Designing a nanobody against an Xre/MbcA/ParS-like antitoxin

The target is the antitoxin Xre/MbcA/ParS-like toxin-binding domain-containing protein.

Target sequence: MSMQDMYLSAFKQEHWDTFVELFDEWYATLPTEWKEEARLRGIPEDIGRVLLCEMKDSALKWIEKKVPALGDQSPASYLETEEGTNALRAAILRMPR

Starting nanobody, numbered sequentially along the chain: EVQLVESGGGLVQPGGSLRLSCAASGFNFRLSTMSWVRQAPGKGLEWVAVIYVVESLADYVDSVKGRFTISRDNAKKSLYLQMNSLRAEDTAVYYCARHDTSDFDDFTLENYVRGQGTLVTVSS

Predicted starting complex, target first:
């Protein structure tokens, strides 16, 4: 079972939606140019909300980075499929913070 | 300064129950992942349970599944461990712990900030 498969099996939309809402007020304070750059990079808006709040402009570099918690794959590689995108959501929710 | 203060330990008979509490301050508790860890006499630290930012989502070491429940109260900045059906092997000092990771780069390297602990003794 791959790391993506593990995260995908743990994904529940209601958990993700509850989690993302915690960032609504914080996200509203962020620079518009960060939000636009994330959109241009193809980062889903809900994922971008969490990453920009927690990582600021470093989120844009992290997307391309091989991450041990993702099985040494990049978030960008997860984003290539809808299933991978949900796997990434499940992973982000479980990261220690 | 991060502070974690555990309480609720004591002496209990096998099969009994205890509820541990942890008062937290000095960090954003609502957006933190929190854990309980324990140390049995003469042994190393053992991870027991973790609760994520979404408080319905938690994980446990196999030996306590079905008996222990981790929970949090974000308004009171408090973490709890309800321990039921206690066994002699649950005897340990229990610590409230916060992971010392500040970004998404590597979850496999763990450092804990923990309190002084609370002693749980399960004995007939």
């Amino acid at each position: 079972m791959s790391m993506q498969d593990m995260y995908l099996s743990a994904f529940k939309q209601e958990h993700w939606d509850t989690f993302v809402e915690l960032f609504d007020e914080w996200y509203a304070t962020l620079p518009t140019e960060w939000k636009e750059e994330a959109r241009l990079r193809g980062i889903p808006e809900d994922i971008g909300r969490v990453l920009l709040c927690e990582m600021k402009d470093s989120a844009l570099k992290w997307i391309e980075k091989k991450v041990p918690a993702l099985g040494d794959q990049s978030p960008a590689s997860y984003l290539e499929t809808e299933e991978g995108t949900n796997a990434l959501r499940a992973a982000i929710l479980r990261m220690p913070r | 300064e991060v502070q974690l203060v555990e309480s609720g330990g004591g002496l209990v008979q096998p099969g009994g129950s205890l509820r541990l509490s942890c008062a937290a301050s000095g960090f954003n508790f609502r957006l933190s992942t929190m854990s309980w860890v324990r140390q049995a006499p003469g042994k190393g630290l053992e991870w027991v349970a973790v609760i994520y930012v979404v408080e319905s989502l938690a994980d446990y070491v196999d030996s306590v599944k079905g008996r222990f429940t981790i929970s949090r109260d974000n308004a009171k900045k408090s973490l709890y461990l309800q321990m039921n059906s206690l066994r002699a092997e649950d005897t340990a000092v229990y610590y409230c712990a916060r992971h010392d990771t500040s970004d998404f780069d590597d979850f496999t390297l763990e450092n804990y900030v923990r309190g002084q602990g609370t002693l749980v003794t399960v004995s007939s």

All structures and binding effects here are computed predictions, not measurements.

The Leu31→Met/Arg98→Gly variant is predicted to gain affinity over its parent, the starting nanobody. In CDR1, Leu31 rests against the target's Leu22 and Trp26, while the more flexible methionine lies against Leu22 and Phe23. In CDR3, Gly98 removes a positive charge that grazed the target's Arg97. That loop also rearranges: Phe107 takes over from Phe104 on target Trp62, and Asp105 loses its salt bridge to target Lys65. Better hydrophobic fit or less charge repulsion could explain the gain. This design becomes the parent.

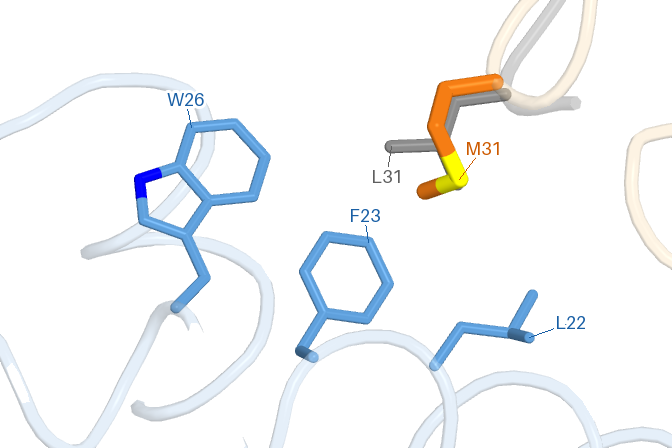
Leu31→Met beside target Leu22, Phe23 and Trp26, with the old side chain gray, the new one orange and target residues blue. Dashes in these pictures mark polar contacts in a single prediction; the discussion ignores those that don't recur across predictions.

In the Arg30→Phe/Asp106→Tyr design, predicted recognition of the target is poorer than in the parent. Phe30 touches target Leu22 just as arginine did. Tyr106 reaches much further than the aspartate, meeting the target's Leu51, Trp62, Ile92 and Met95 and hydrogen bonding to Glu54 and Arg97. However, Met31 comes off target Leu22 and Phe107 off target Met55, so the new ring may fit only at the expense of existing packing.

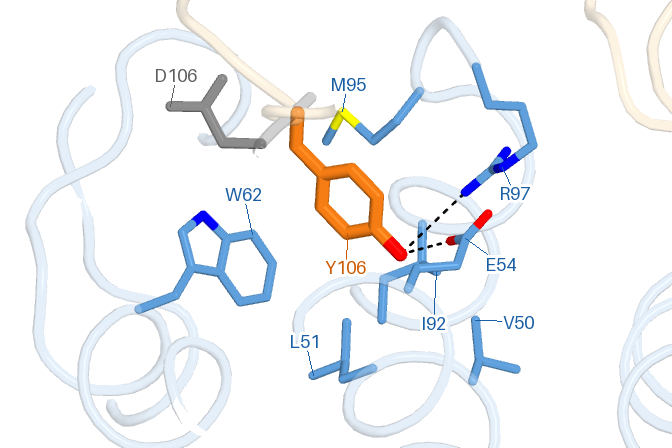
Asp106→Tyr among target Leu51, Glu54, Trp62, Ile92, Met95 and Arg97, with the old binder laid onto the new pose.

Asp59→Leu/Leu109→Ile gives a far weaker predicted binder than the parent. Asp59, in CDR2, sits just within reach of the target's Arg94, and Leu109, in CDR3, leans on its Pro96. The variant cannot be placed reliably on the target, so its contacts are unknown. Losing a negative charge near the arginine could hurt, as could moving the side chain's branch point beside the proline.

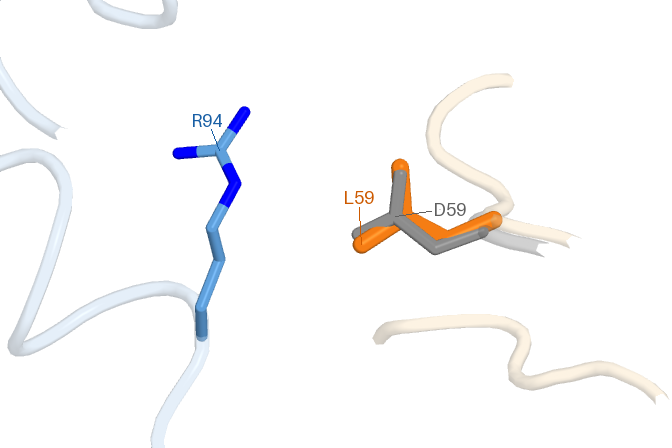
Asp59→Leu shown with target Arg94.

The Leu57→Tyr/Phe104→Trp design is expected to bind less tightly than the parent. Tyr57 keeps the leucine's CDR2 contacts with target Leu93 and Arg94 and adds a hydrogen bond to the Ala10 backbone. Where Phe104 lay against the target's Glu54 and Arg97, tryptophan spreads across Leu51, Glu54, Met55, Trp62, Ile92 and Met95. The binder's Phe107 loses Met55 and Trp62, which suggests that the two rings compete for one surface, though the contacts alone do not explain the decline.

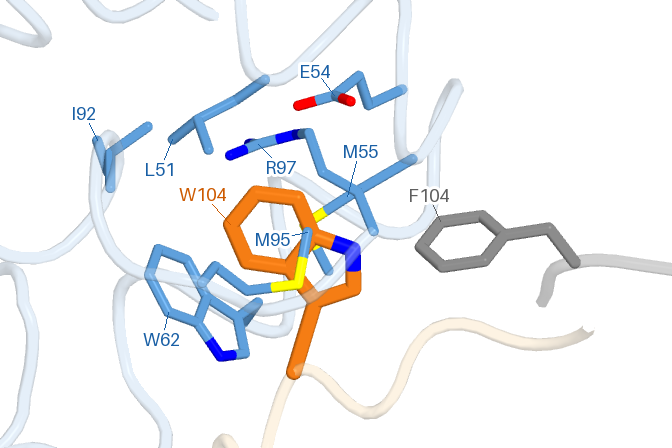
Phe104→Trp among target Leu51, Glu54, Met55, Trp62, Ile92 and Met95, with the old binder laid onto the new pose.

Modelled binding strength for Met31→Trp/Phe107→Leu is lower than for the parent. Trp31 meets the same target residues as methionine, Leu22 and Phe23, so its bulk finds no new partner. Phe107 covered the target's Leu51, Met55, Trp62 and Met95, whereas the smaller leucine sits by Ala69, Met95 and Pro96, and the binder's Leu109 loses hold of that proline. An aromatic ring may suit position 107 better, although Trp31 could also be responsible.

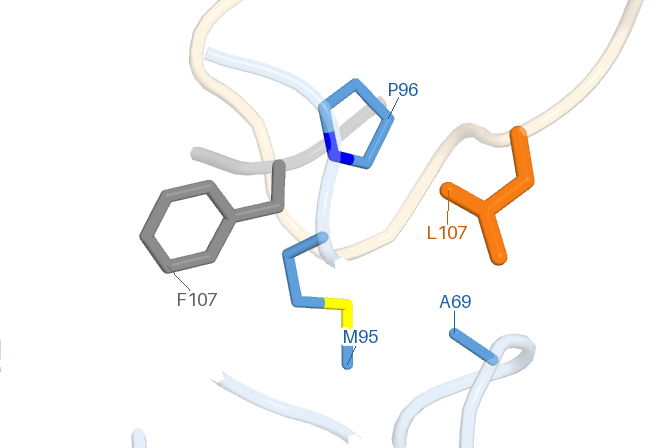
Phe107→Leu near target Ala69, Met95 and Pro96, with the old binder laid onto the new pose.

The Tyr52→Phe/Leu57→Pro variant loses a great deal of predicted affinity. In the parent, both CDR2 residues press against the target's Arg94, and Leu57 also touches Leu93. No trustworthy arrangement emerges for the variant. Phenylalanine removes the tyrosine hydroxyl, while proline restricts the backbone and takes away its amide hydrogen, so either might unsettle this loop.

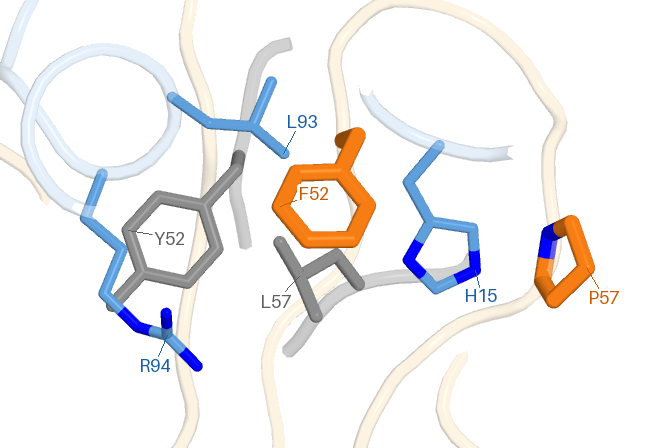
Tyr52→Phe/Leu57→Pro shown with target His15, Leu93 and Arg94.

With Tyr52→Trp/Asp105→Thr, computed recognition is far poorer than in the parent. Trp52 still lies against target Arg94. Asp105 only brushed the target's Met55 and Ser58, and threonine finds no lasting partner. Elsewhere, Phe107 leaves target Met55 and Trp62, and Leu109 leaves Pro96. The larger ring at 52 may shift how the binder sits, but these modest changes do not account for so large a drop.

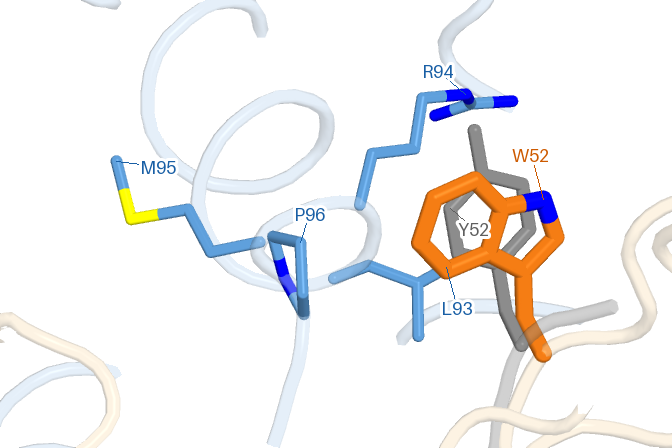
Tyr52→Trp beside target Leu93, Arg94, Met95 and Pro96.

Ser32→Asp/Leu57→Glu makes a much weaker predicted binder than the parent. Ser32, in CDR1, is at the fringe of the target's Arg97, and Leu57 lies on its Leu93 and Arg94. Acids near arginines can look attractive, but glutamate also puts a charge where leucine supplied a greasy surface. That cost is only a guess, because the variant's position on the target is uncertain.

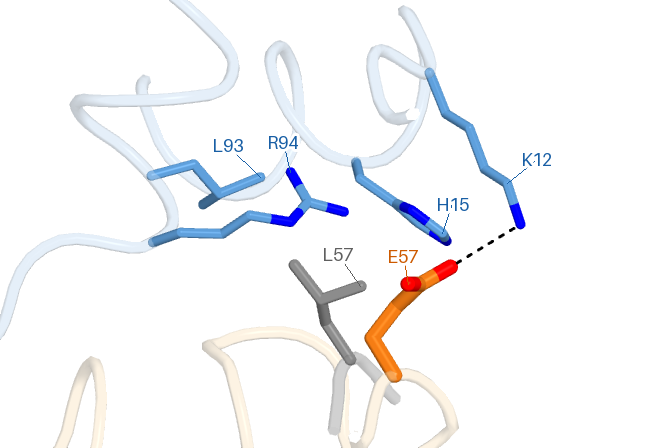
Leu57→Glu shown with target Lys12, His15, Leu93 and Arg94.

The Tyr52→Ala/Leu57→Ile design is predicted to bind far less tightly than the parent. Alanine removes the ring that rests on target Arg94, and isoleucine reshapes the side chain that meets Leu93 and Arg94. Again there is no dependable model of the complex. Taken together, the CDR2 designs suggest that this patch is sensitive to shape, though none changes a single position alone.

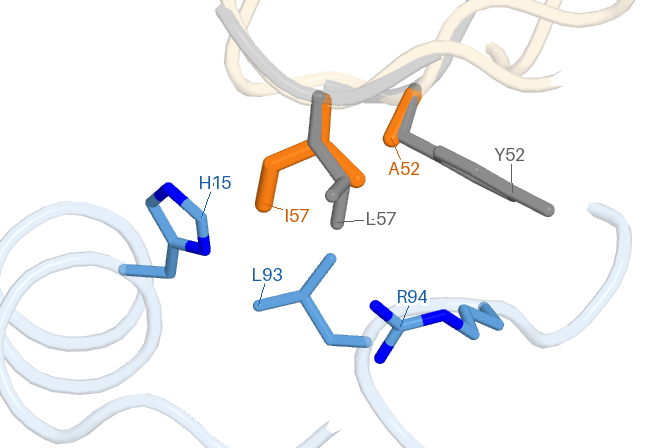
Tyr52→Ala/Leu57→Ile with target His15, Leu93 and Arg94, the variant laid onto the parent's pose.

Computed binding strength for Ser32→Asp/Phe107→Trp is far below the parent's. Like serine, Asp32 only skims target Arg97 and forms no salt bridge. Trp107 keeps the target's Trp62 and Met95 but trades Leu51 and Met55 for Ala69, Ile92 and Pro96. Both designs carrying Asp32 fare very badly, which hints at a cost for partly burying an unpaired charge, but the tryptophan may contribute too.

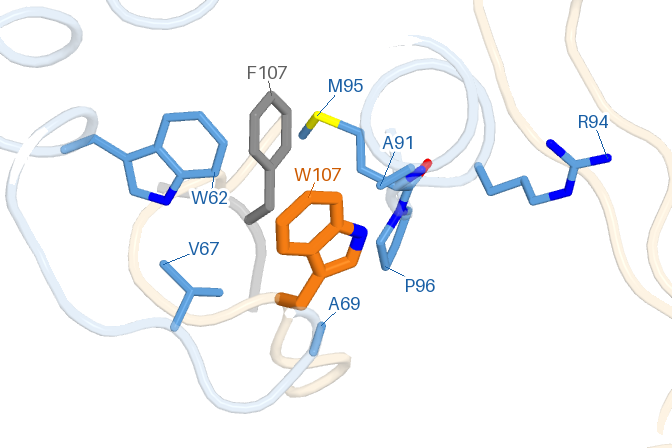
Phe107→Trp among target Trp62, Val67, Ala69, Ala91, Arg94, Met95 and Pro96.

The Ser102→Glu/Thr108→Ser variant roughly keeps its predicted affinity. Neither CDR3 position has a steady contact with the target, before or after. Around them, Phe104 gains target Trp62 and Met95 and Asp59 pairs with target Arg94, while Phe107 and Leu109 give up some packing. These exchanges may simply cancel, and the parent stays as it is.

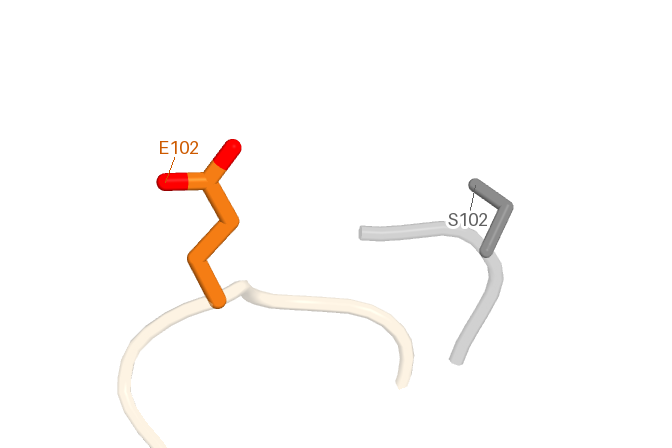
Ser102→Glu, with the old binder laid onto the new pose and no target residue close enough to draw.

In the Ser102→Lys/Asp106→Asn design, predicted recognition improves over the parent. Lys102 reaches the target's Arg97, where serine had no stable contact. Position 106 loses its charge and stays peripheral, moving from the edge of target Met55, Trp62 and Lys65 to that of Pro68 and Ala69. Phe104 replaces Phe107 on target Trp62 and hydrogen bonds to it through the backbone, and Thr33 bonds to the backbone of target Arg97. The benefit may come from a better seated CDR3, and both mutations carry forward into the new parent.

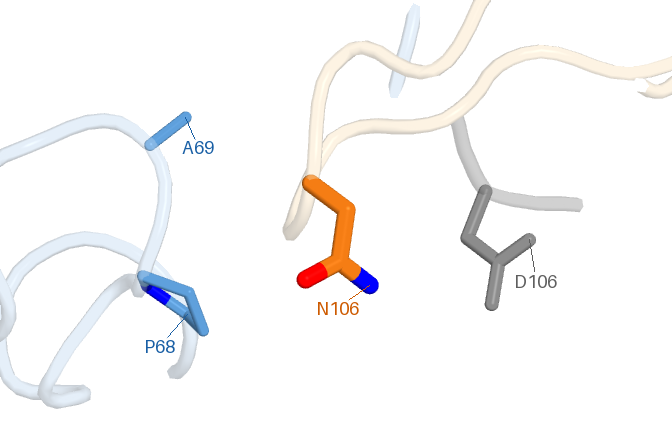
Asp106→Asn near target Pro68 and Ala69, with the old binder laid onto the new pose.

Tyr52→Met/Asp105→Leu yields a far weaker predicted binder. In the new parent, Asp105 forms a salt bridge with the target's Lys65 and a backbone-to-backbone hydrogen bond with Ala69. Leucine cannot supply that charge, and methionine removes the flat ring that Tyr52 lays against target Arg94. Both losses are plausible causes, but the variant's placement is too uncertain to show what happens.

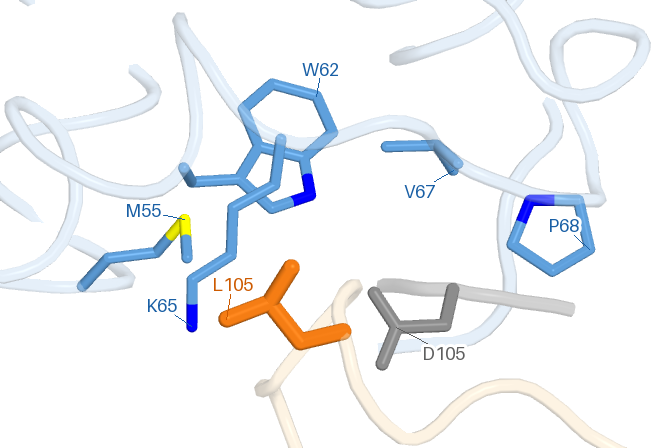
Asp105→Leu shown with target Met55, Trp62, Lys65, Val67 and Pro68.

The Lys102→Ser/Asp105→Met design is expected to hold the target less tightly than the parent does. Back as serine, position 102 hardly reaches target Arg97. Met105 finds the target's Met55 but gives up the polar links to Lys65 and Ala69. Hydrogen bonds from the binder's Thr33, Ser56 and Phe104 disappear as well, so the new hydrophobic contact seems a poor exchange.

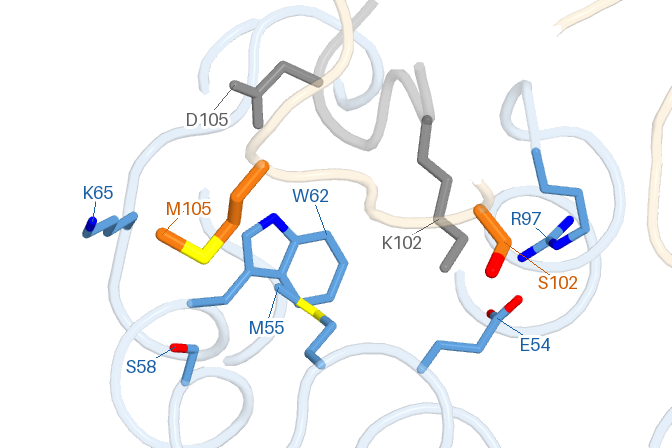
Lys102→Ser/Asp105→Met near target Glu54, Met55, Lys65 and Arg97, with the old binder laid onto the new pose.

Modelled binding strength for Phe104→Tyr/Thr108→Ser is higher than for the parent. Tyr104 preserves the phenylalanine's packing on target Met55, Trp62 and Met95, along with the backbone hydrogen bond to Trp62, and adds a hydrogen bond to the backbone of Glu54. Ser108, like threonine, only grazes target Pro96. A hydroxyl finding a partner at the rim of a hydrophobic patch is an appealing explanation, although Tyr104 is not tested alone. The design becomes the parent.

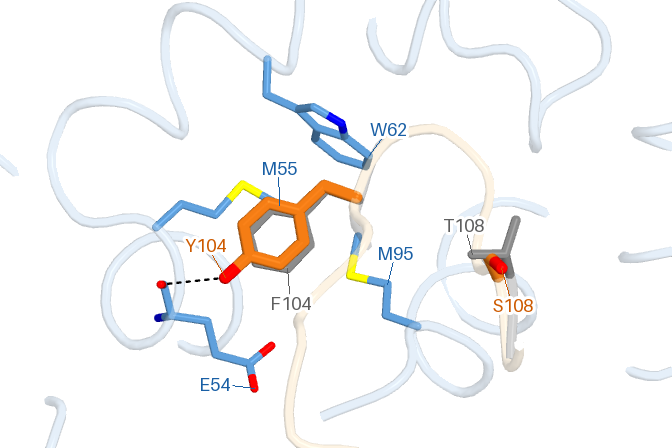
Phe104→Tyr/Thr108→Ser with target Glu54, Met55, Trp62 and Met95.

The Lys102→Pro/Asp105→Phe variant is predicted to lose affinity. Pro102 sits against target Glu54 and Arg97, which lysine only skims in this parent, and Phe105 covers the target's Met55, Trp62 and Lys65. Gone, however, are the aspartate's salt bridge and backbone bond, as well as the hydrogen bonds from Thr33, Ser56 and Tyr104 to target Arg97, His15 and Glu54, respectively. Once more, added packing does not appear to repay lost polar contacts.

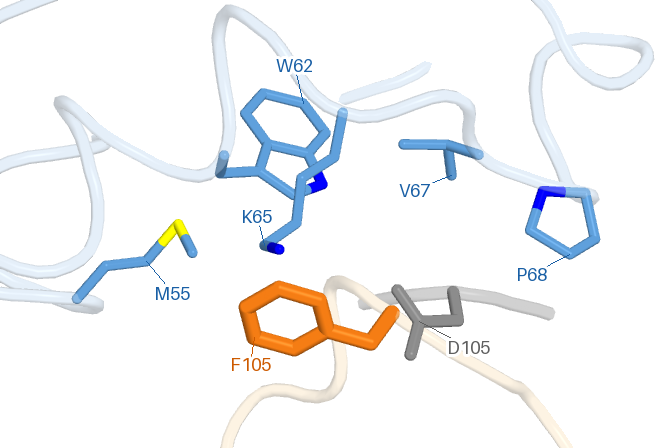
Asp105→Phe beside target Met55, Trp62, Lys65, Val67 and Pro68.

The best design overall carries Leu31→Met/Arg98→Gly/Ser102→Lys/Phe104→Tyr/Asp106→Asn/Thr108→Ser. It is predicted to bind far better than the starting nanobody, and its interface is modelled with confidence.

Final sequence: EVQLVESGGGLVQPGGSLRLSCAASGFNFRMSTMSWVRQAPGKGLEWVAVIYVVESLADYVDSVKGRFTISRDNAKKSLYLQMNSLRAEDTAVYYCAGHDTKDYDNFSLENYVRGQGTLVTVSS

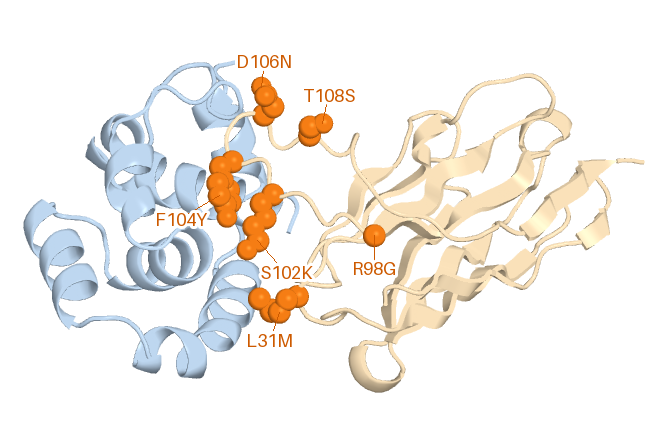
The final complex, with the target pale blue, the binder pale orange and side chains that differ from the start as orange spheres.

The predictions favor a binder that covers this target's hydrophobic patches and secures their edges with polar bonds. In CDR3, that means a tyrosine at 104 on target Met55, Trp62 and Met95, bonded to the Glu54 backbone, and an aspartate at 105 paired with target Lys65. Phe107 and Leu109 supply nonpolar side chains around target Pro96. In CDR1, a flexible hydrophobic residue at 31 suits target Leu22 and Phe23, while Thr33 bonds to the Arg97 backbone. In CDR2, Tyr52 and Leu57 lie against target Arg94, the compact Val53 and Val54 cover target Phe19, and Ser56 bonds to His15.

Because the mutations come in pairs, the warnings are inferences. The predictions disfavor designs that replace Tyr52, Leu57 or Phe107, put an acid at 32, or trade Asp105 for an uncharged residue. Extra bulk is no shortcut either: every design that introduces a tryptophan is predicted to bind more weakly, even when the new ring touches more of the target.